The target was the ribonuclease P protein component from an unclassified member of the Parcubacteria group.

Target sequence: MLPTRSRLTGRTASFVAKRGRSIGGAILRIKWAPARGPLSRATVVAGLTVSKSAVVRNRLKRQCREALRPLLARISPPINLMVFITKAAIGKSFFELKSELEQLLKKARLI

Starting nanobody, numbered sequentially along its chain: DVQLVESGGGLVQPGGSLRLSCAASESIFKGYTMAWYRQGPGEQRELVAVIGSRGWINYADSVKGRFTISRDNAKNMVYLLMSNLRPEDTAVYYCNRVNYEPWGQGTQVTVSS

In silico complex, binder last:
Amino acid sequence: MLPTRSRLTGRTASFVAKRGRSIGGAILRIKWAPARGPLSRATVVAGLTVSKSAVVRNRLKRQCREALRPLLARISPPINLMVFITKAAIGKSFFELKSELEQLLKKARLI
Amino acid sequence: DVQLVESGGGLVQPGGSLRLSCAASESIFKGYTMAWYRQGPGEQRELVAVIGSRGWINYADSVKGRFTISRDNAKNMVYLLMSNLRPEDTAVYYCNRVNYEPWGQGTQVTVSS
């Protein structure tokens, strides 16, 4: 696997999950902490509690990553961000996912 | 619509100065973190300076203290003031929104005697 500038590593992701700030919404939860580097990094999580189907989980993660991509560029200063998908995200449109991500980031004063 | 236009490059002697400009469409610029990158001959494109929409700034170590990034939000412009230029600063300079894949043509900076 080739590392990317947008990817959280395991140690940094673990820190955000344990010690990061957290805000939840109807279909998603975000956790975050300040980043050391010049760019924000993120990961999207969908556990078995969201769906037992890997196809469903992977589709939701892909949609969330696509919605998140332009929003990460609006974040300043840079953060390490985790997005947790909930079961309520099943059946939601791309625009509903993007809207809640944007609302959560604004509530956190990150954008 | 024109996405990104870099300008202000040229030939300059070591120790000289140049000011690069970047005109961006509103859809790329407004509310986004913008950056200058550069690519030297045979090299990969590298991040030079970053500026957030509210004024947060970061520089690569190689240019810190010599380069200044700024932005004009009313005009959708980003600038890079380069001072005390060195031959190793020779590159094509690109402006972009962070994490945006389409690139402009860039502007060539050549630092040579």
């Amino acid at each position: 696997m080739l590392p990317t500038r947008s990817r959280l590593t395991g140690r940094t992701a673990s820190f955000v999950a344990k010690r990061g700030r957290s805000i939840g919404g109807a279909i998603l939860r975000i956790k975050w902490a300040p980043a050391r580097g010049p760019l924000s990094r993120a990961t999207v999580v969908a556990g078995l509690t969201v769906s037992k189907s890997a196809v469903v989980r992977n589709r939701l993660k892909r949609q969330c990553r696509e919605a998140l991509r332009p929003l990460l560029a609006r974040i300043s200063p840079p953060i390490n961000l985790m997005v947790f998908i909930t079961k309520a995200a099943i059946g939601k449109s791309f625009f509903e996912l993007k809207s809640e991500l944007e609302q959560l980031l604004k509530k956190a004063r990150l954008i | 619509d024109v996405q990104l236009v870099e300008s202000g490059g040229g030939l300059v002697q070591p120790g000289g100065s140049l000011r690069l400009s970047c005109a961006a469409s509103e859809s790329i610029f407004k509310g986004y973190t913008m950056a200058w990158y550069r690519q030297g001959p045979g090299e990969q494109r590298e991040l030079v300076a970053v500026i957030g929409s509210r004024g947060w700034i970061n520089y690569a170590d190689s240019v810190k203290g010599r380069f200044t990034i700024s932005r004009d939000n009313a005009k959708n412009m980003v600038y890079l003031l380069m001072s005390n230029l060195r031959p190793e600063d020779t590159a094509v300079y690109y402006c972009n929104r962070v994490n945006y894949e389409p690139w402009g043509q860039g502007t060539q900076v050549t630092v040579s005697s």

All structures here were modeled, and the effects on binding are computed estimates that no experiment has tested.

The first design made the replacement N58→Y in the nanobody's CDR2, and it was superior by the score. Both side chains lay against P38, in a loop of the target. The partner was unchanged, but an aromatic face probably suited the proline ring better than a small polar amide did. This design became the template, the sequence on which further replacements were made.

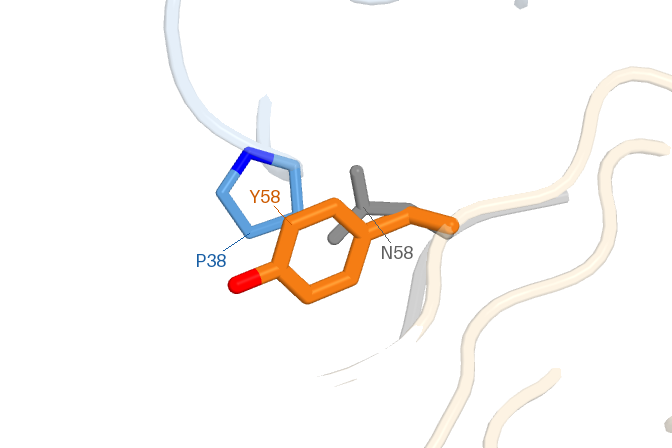
N58→Y beside target P38, with the old side chain in gray, the new one in orange and the target's residues in blue. In every panel, a dashed line is a polar contact in that particular model; the text follows the consensus of the predictions, so the two can differ.

Next came K30→S in CDR1 with G52→S and W56→K in CDR2, a combination predicted to be severely damaging. The complex could no longer be modeled reliably. In the template, K30 had no consistent partner and G52 only grazed target S76, whereas W56 rested against target P38, P77 and P78. Trading that broad ring for a flexible, charged lysine was a plausible cause, though the replacements were not separated. The template was kept.

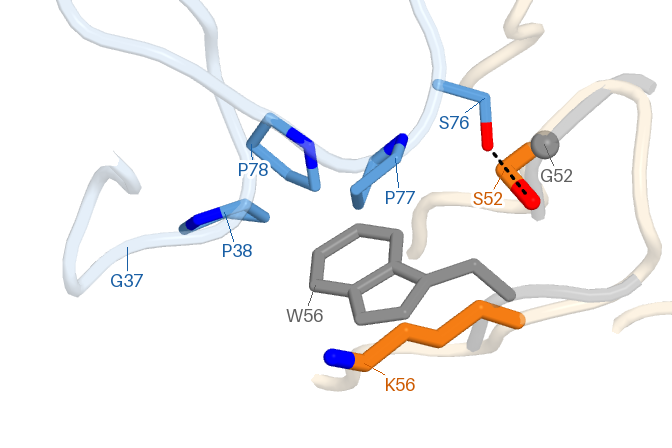
W56→K and G52→S with target G37, P38, S76, P77 and P78.

T33→N in CDR1, G52→S in CDR2 and N99→Y in CDR3 were together predicted to be advantageous. N33 preserved the threonine's hydrogen bonds to the backbone of target A73 and I75, and added close contact with A73 and R74. S52 supplied a hydroxyl that bonded to target S76.

The contacts changed most at position 99. The asparagine had made a hydrogen bond to target S6, while the tyrosine reached across P3, R5, S6, L39 and L72 and bonded to the backbone of S40. A large ring with a polar tip seemed well matched to this partly nonpolar patch, although this design alone could not apportion the credit. All three replacements joined Y58 in the new template.

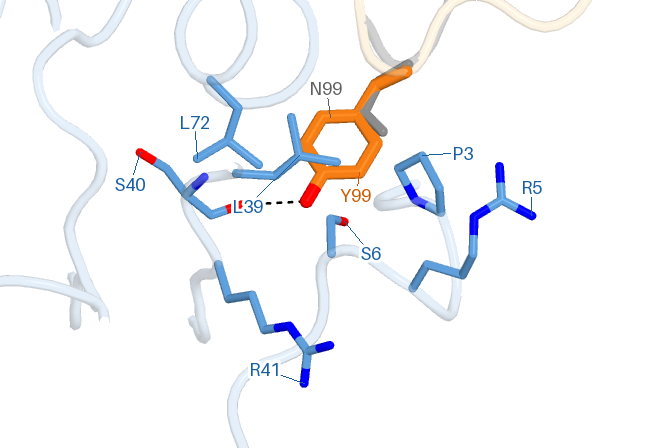
N99→Y among target P3, R5, S6, L39, S40, R41 and L72.

With Y58→L, the design was far inferior by the score. Leucine still touched target P38, but the binder's W56 lost that proline and its Y32 lost target P70. Hydrophobicity alone was evidently not enough. The flat tyrosine may have helped to seat the neighboring tryptophan in a way that a branched side chain could not. Y58 stayed.

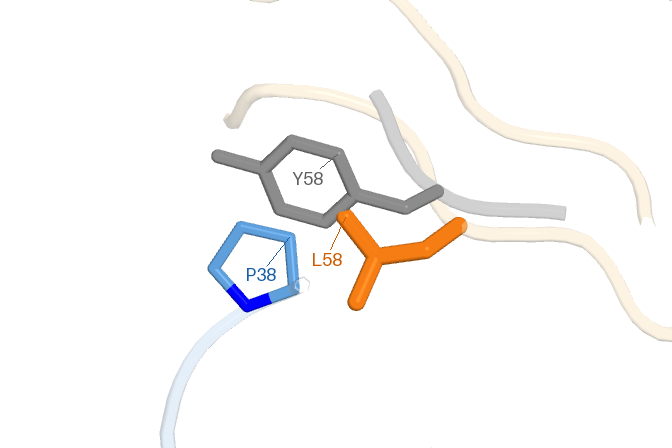
Y58→L next to target P38.

A design combining G31→A, R54→S and Y58→F was inferior to the template. Alanine, like glycine, only brushed target R74, and phenylalanine kept the contact with P38. The visible loss was at position 54 in CDR2. The arginine had bonded to the backbone of target S76, R109 and L110 and leaned against the terminal I111, while serine merely skimmed S76. That loss of reach and of hydrogen-bond donors offered a likely explanation, though the other replacements may have contributed. None was retained.

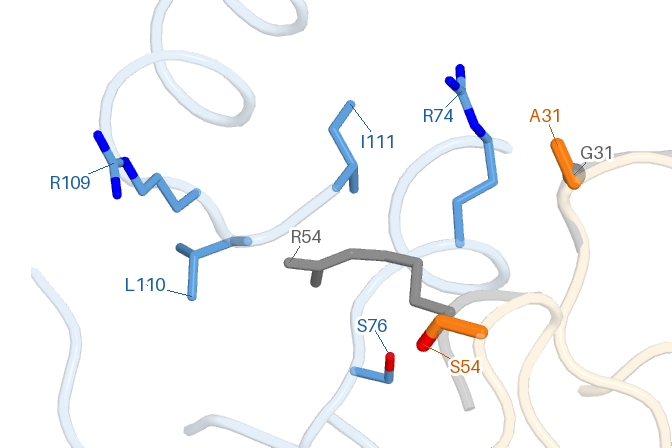
R54→S and G31→A with target R74, S76, R109, L110 and I111.

N33→A on its own was predicted to be damaging. The main-chain hydrogen bond to target A73 survived, but the additional bonds to the backbone of A73 and I75 disappeared, along with the close fit against A73 and R74. A new contact between the binder's R54 and target S76 did not make up for them. Where a target helix ends, as here, backbone groups are often left exposed, and a methyl group has no means of bonding to them. The template kept N33.

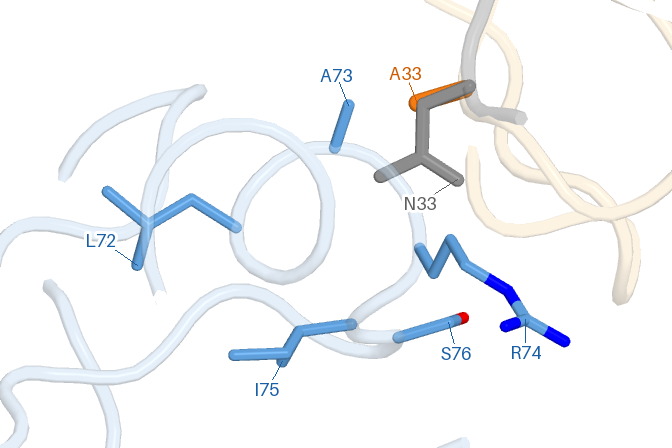
N33→A alongside target L72, A73, R74, I75 and S76.

One position earlier in CDR1, Y32→L proved far inferior by the score. The tyrosine had lain along the target helix, covering P70, A73 and R74, and leucine reached only the latter two. The binder's Y99 also changed partners, giving up target R5 for A73. This suggested that Y32 both covered the helix and helped to hold CDR3 in position, and the replacement was dropped.

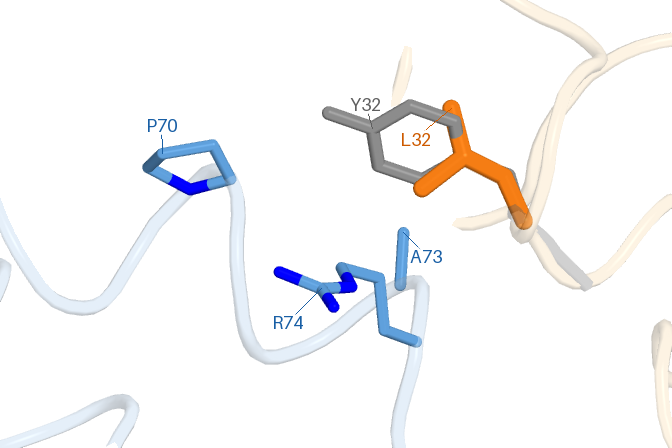
Y32→L against target P70, A73 and R74.

The prediction for W56→H was that it would be damaging. Histidine formed a hydrogen bond to target S76, and a salt bridge appeared between the binder's E101 and target R69, but position 56 lost its contacts with P38, P77 and P78. The broad indole surface against those prolines was apparently worth more than the polar interactions gained. W56 remained.

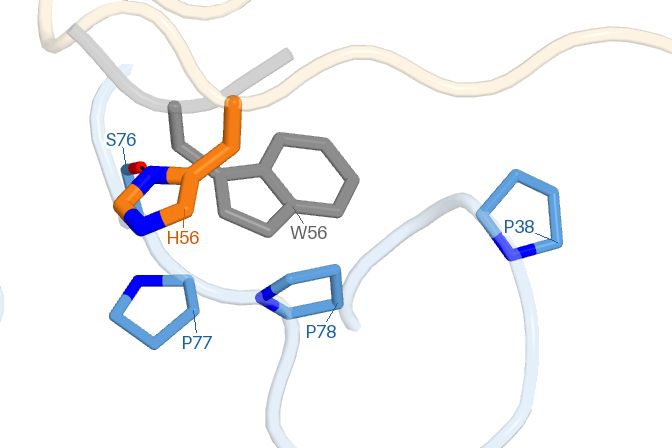
W56→H near target P38, S76, P77 and P78.

G31→M in CDR1, joined by R97→Q and Y99→P in CDR3, gave a greatly inferior design. Methionine made fuller contact with target R74, but glutamine did not maintain the arginine's contact with A73. Proline touched target S6, L72 and A73 while giving up P3, R5, L39 and the hydrogen bond to S40.

Elsewhere, the binder's Y32, N33 and R54 lost target P70, R74 and I111, respectively, although L47 gained L39 and R54 settled against S76. Such scattered changes suggested a shift of the whole interface that could not be assigned to one replacement. The template stood.

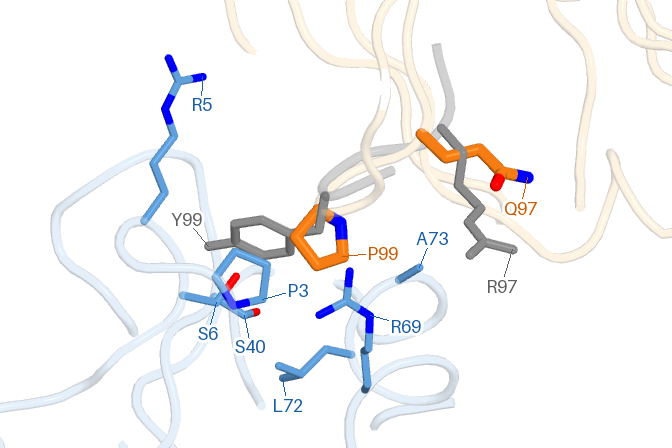
Y99→P and R97→Q with target P3, R5, S6, S40, R69, L72 and A73.

The next design carried N33→T, S52→G and Y99→D, and it was inferior by the score. Threonine kept the backbone hydrogen bonds but fitted less closely against target A73 and R74, and glycine could not replace the serine's bond to S76. Aspartate touched target P3 and bonded to S6, leaving the rest of the tyrosine's patch uncovered.

The binder's Y32 also lost target P70, and R54 lost L110 and I111. The salt bridge from E101 to target R69 appeared again, and again accompanied a poorer result. These replacements were set aside.

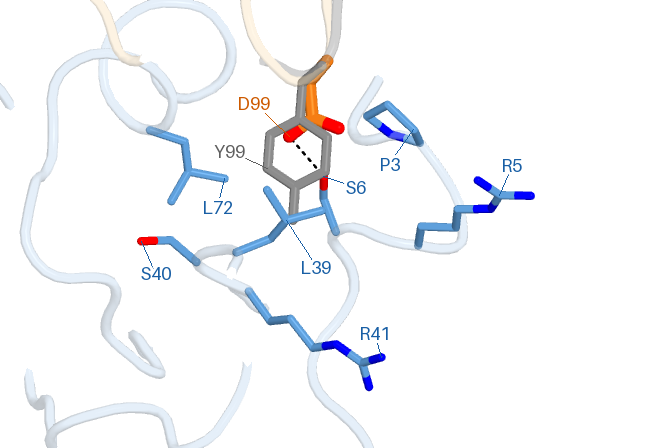
Y99→D amid target P3, R5, S6, L39, S40, R41 and L72.

Y32→V was predicted to be damaging. The short valine missed target P70 and made only glancing contact with A73 and R74, while the binder's Y99 once more exchanged R5 for A73. Neither aliphatic residue seemed able to stand in for the tyrosine, so Y32 stayed. The contacts did not explain why valine cost less than leucine.

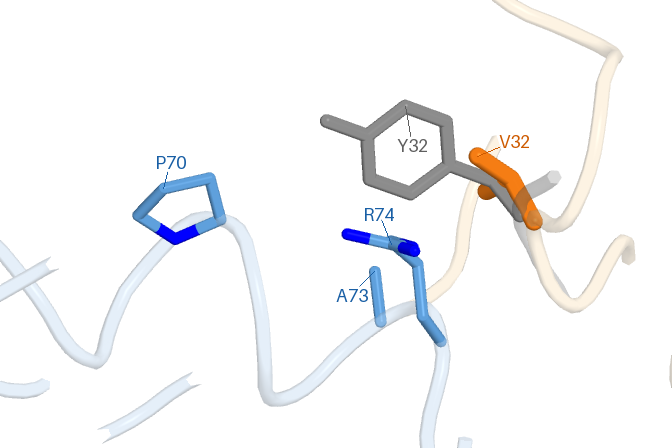
Y32→V facing target P70, A73 and R74.

Y99→N, which restored the starting residue, was inferior to the template. Asparagine recovered its hydrogen bond to target S6 but lost the broad contact across P3, R5, L39 and L72, as well as the bond to S40. Since N33 and S52 were still present, this design isolated the tyrosine and showed that it contributed in its own right, probably by spanning the target's N-terminal segment, loop and helix together. Y99 was kept.

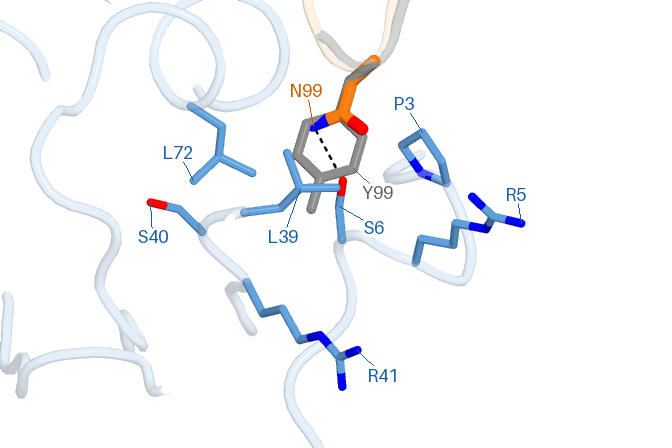
Y99→N with target P3, R5, S6, L39, S40, R41 and L72.

Together, Y32→F, Y58→F and V98→M were predicted to be damaging. F58 still met target P38, but F32 missed P70. In CDR3, V98 had sat snugly against target L39 and A73, whereas the longer methionine made only light contact with them and with P38. The binder's N33 lost target R74, and Y99 again moved from R5 to A73. The tyrosine hydroxyls and the compact valine might each have mattered, but their effects could not be disentangled, and the template was unchanged.

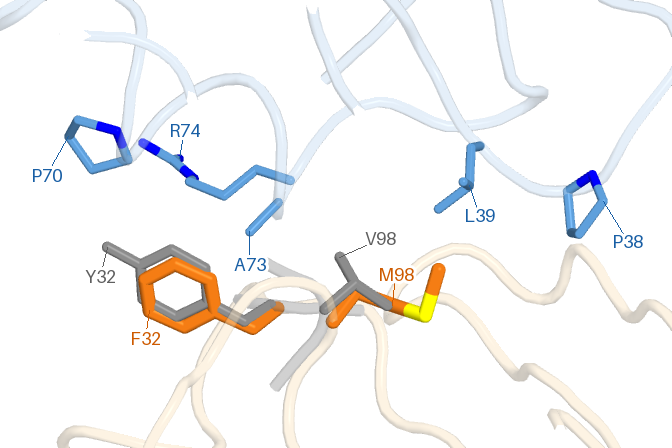
Y32→F and V98→M beside target P38, L39, P70, A73 and R74.

A design with W56→H, Y58→N and Y100→L was far inferior by the score. H56 again traded the target prolines for a hydrogen bond to S76, N58 stayed against P38, and neither residue at position 100 engaged the target consistently. The binder's Y32 lost target P70, R54 lost I111, and Y99 exchanged R5 for A73. Histidine at 56 and asparagine at 58 had each been the poorer choice in a single comparison, so removing both large rings probably accounted for much of the decline. The design was discarded.

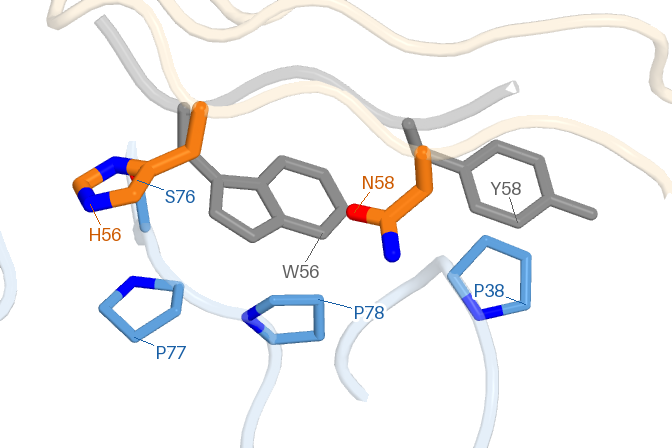
W56→H and Y58→N around target P38, S76, P77 and P78.

N33→P was predicted to be highly damaging, and no dependable binding arrangement emerged. The asparagine had bonded to target A73 and I75 and lain against R74. Proline has neither a backbone NH nor a polar side chain, and it restricts the shape of a loop, so it probably disrupted the main-chain pairing with A73 that threonine and even alanine had preserved. N33 was retained.

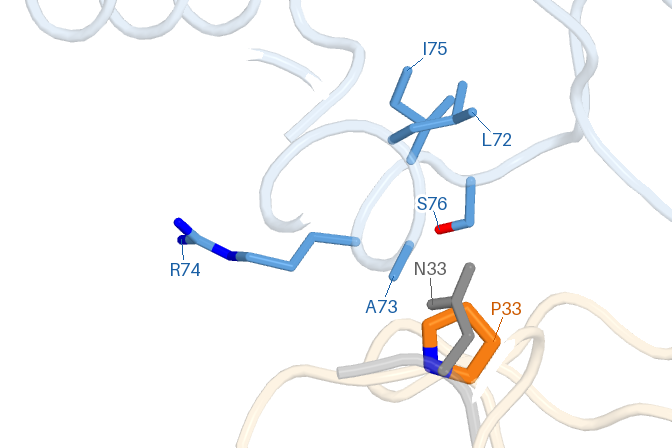
N33→P next to target L72, A73, R74, I75 and S76.

Three adjacent CDR1 replacements, G31→S, Y32→W and N33→R, produced a far inferior design. Its placement on the target was too uncertain for new contacts to be read. In the template, this stretch had followed target P70, A73, R74 and I75 closely. Larger side chains may have crowded it, and an arginine near target R74 may have been repelled, but no individual cause was established. The template was kept.

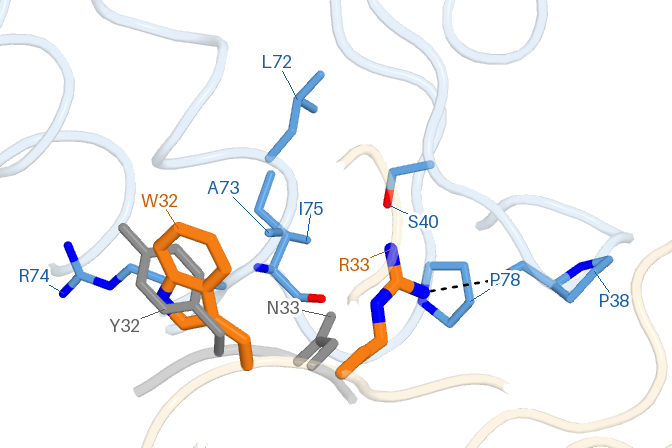
N33→R and Y32→W with target P38, S40, L72, A73, R74, I75 and P78.

The best design overall was therefore the template reached in the third design, carrying T33→N, G52→S, N58→Y and N99→Y. It was far superior to the starting nanobody by the score, and its interface was predicted with confidence.

Final sequence: DVQLVESGGGLVQPGGSLRLSCAASESIFKGYNMAWYRQGPGEQRELVAVISSRGWIYYADSVKGRFTISRDNAKNMVYLLMSNLRPEDTAVYYCNRVYYEPWGQGTQVTVSS

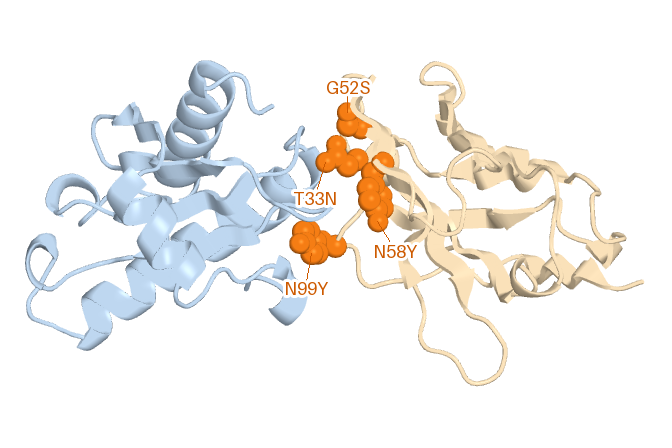
The whole final complex, with the target in pale blue, the binder in pale orange and the side chains that differ from the start as orange spheres.

For this target, the predictions favored large aromatic side chains against prolines and other nonpolar surfaces. Binder position 56 did best with tryptophan across target P38, P77 and P78, and position 58 with tyrosine against P38. Position 32 favored tyrosine along target P70, A73 and R74, and position 99 favored tyrosine spanning P3, R5, S6, L39 and L72 while bonding to S40.

Between these rings, the predictions favored hydrogen bonds to the target's backbone. Binder position 33 called for a free main-chain NH and a small polar side chain, such as asparagine, facing target A73 and I75. On less direct evidence, from combined replacements only, they also supported serine at 52 beside target S76, a long arginine at 54 reaching the target's C-terminus, and R97 and a compact V98 against target A73.

The changes to avoid, by these predictions, were aliphatic residues at 32 and 58, smaller polar residues at 56 and 99, and alanine or especially proline at 33. An added hydrogen bond or salt bridge did not compensate when it came at the cost of broad aromatic contact.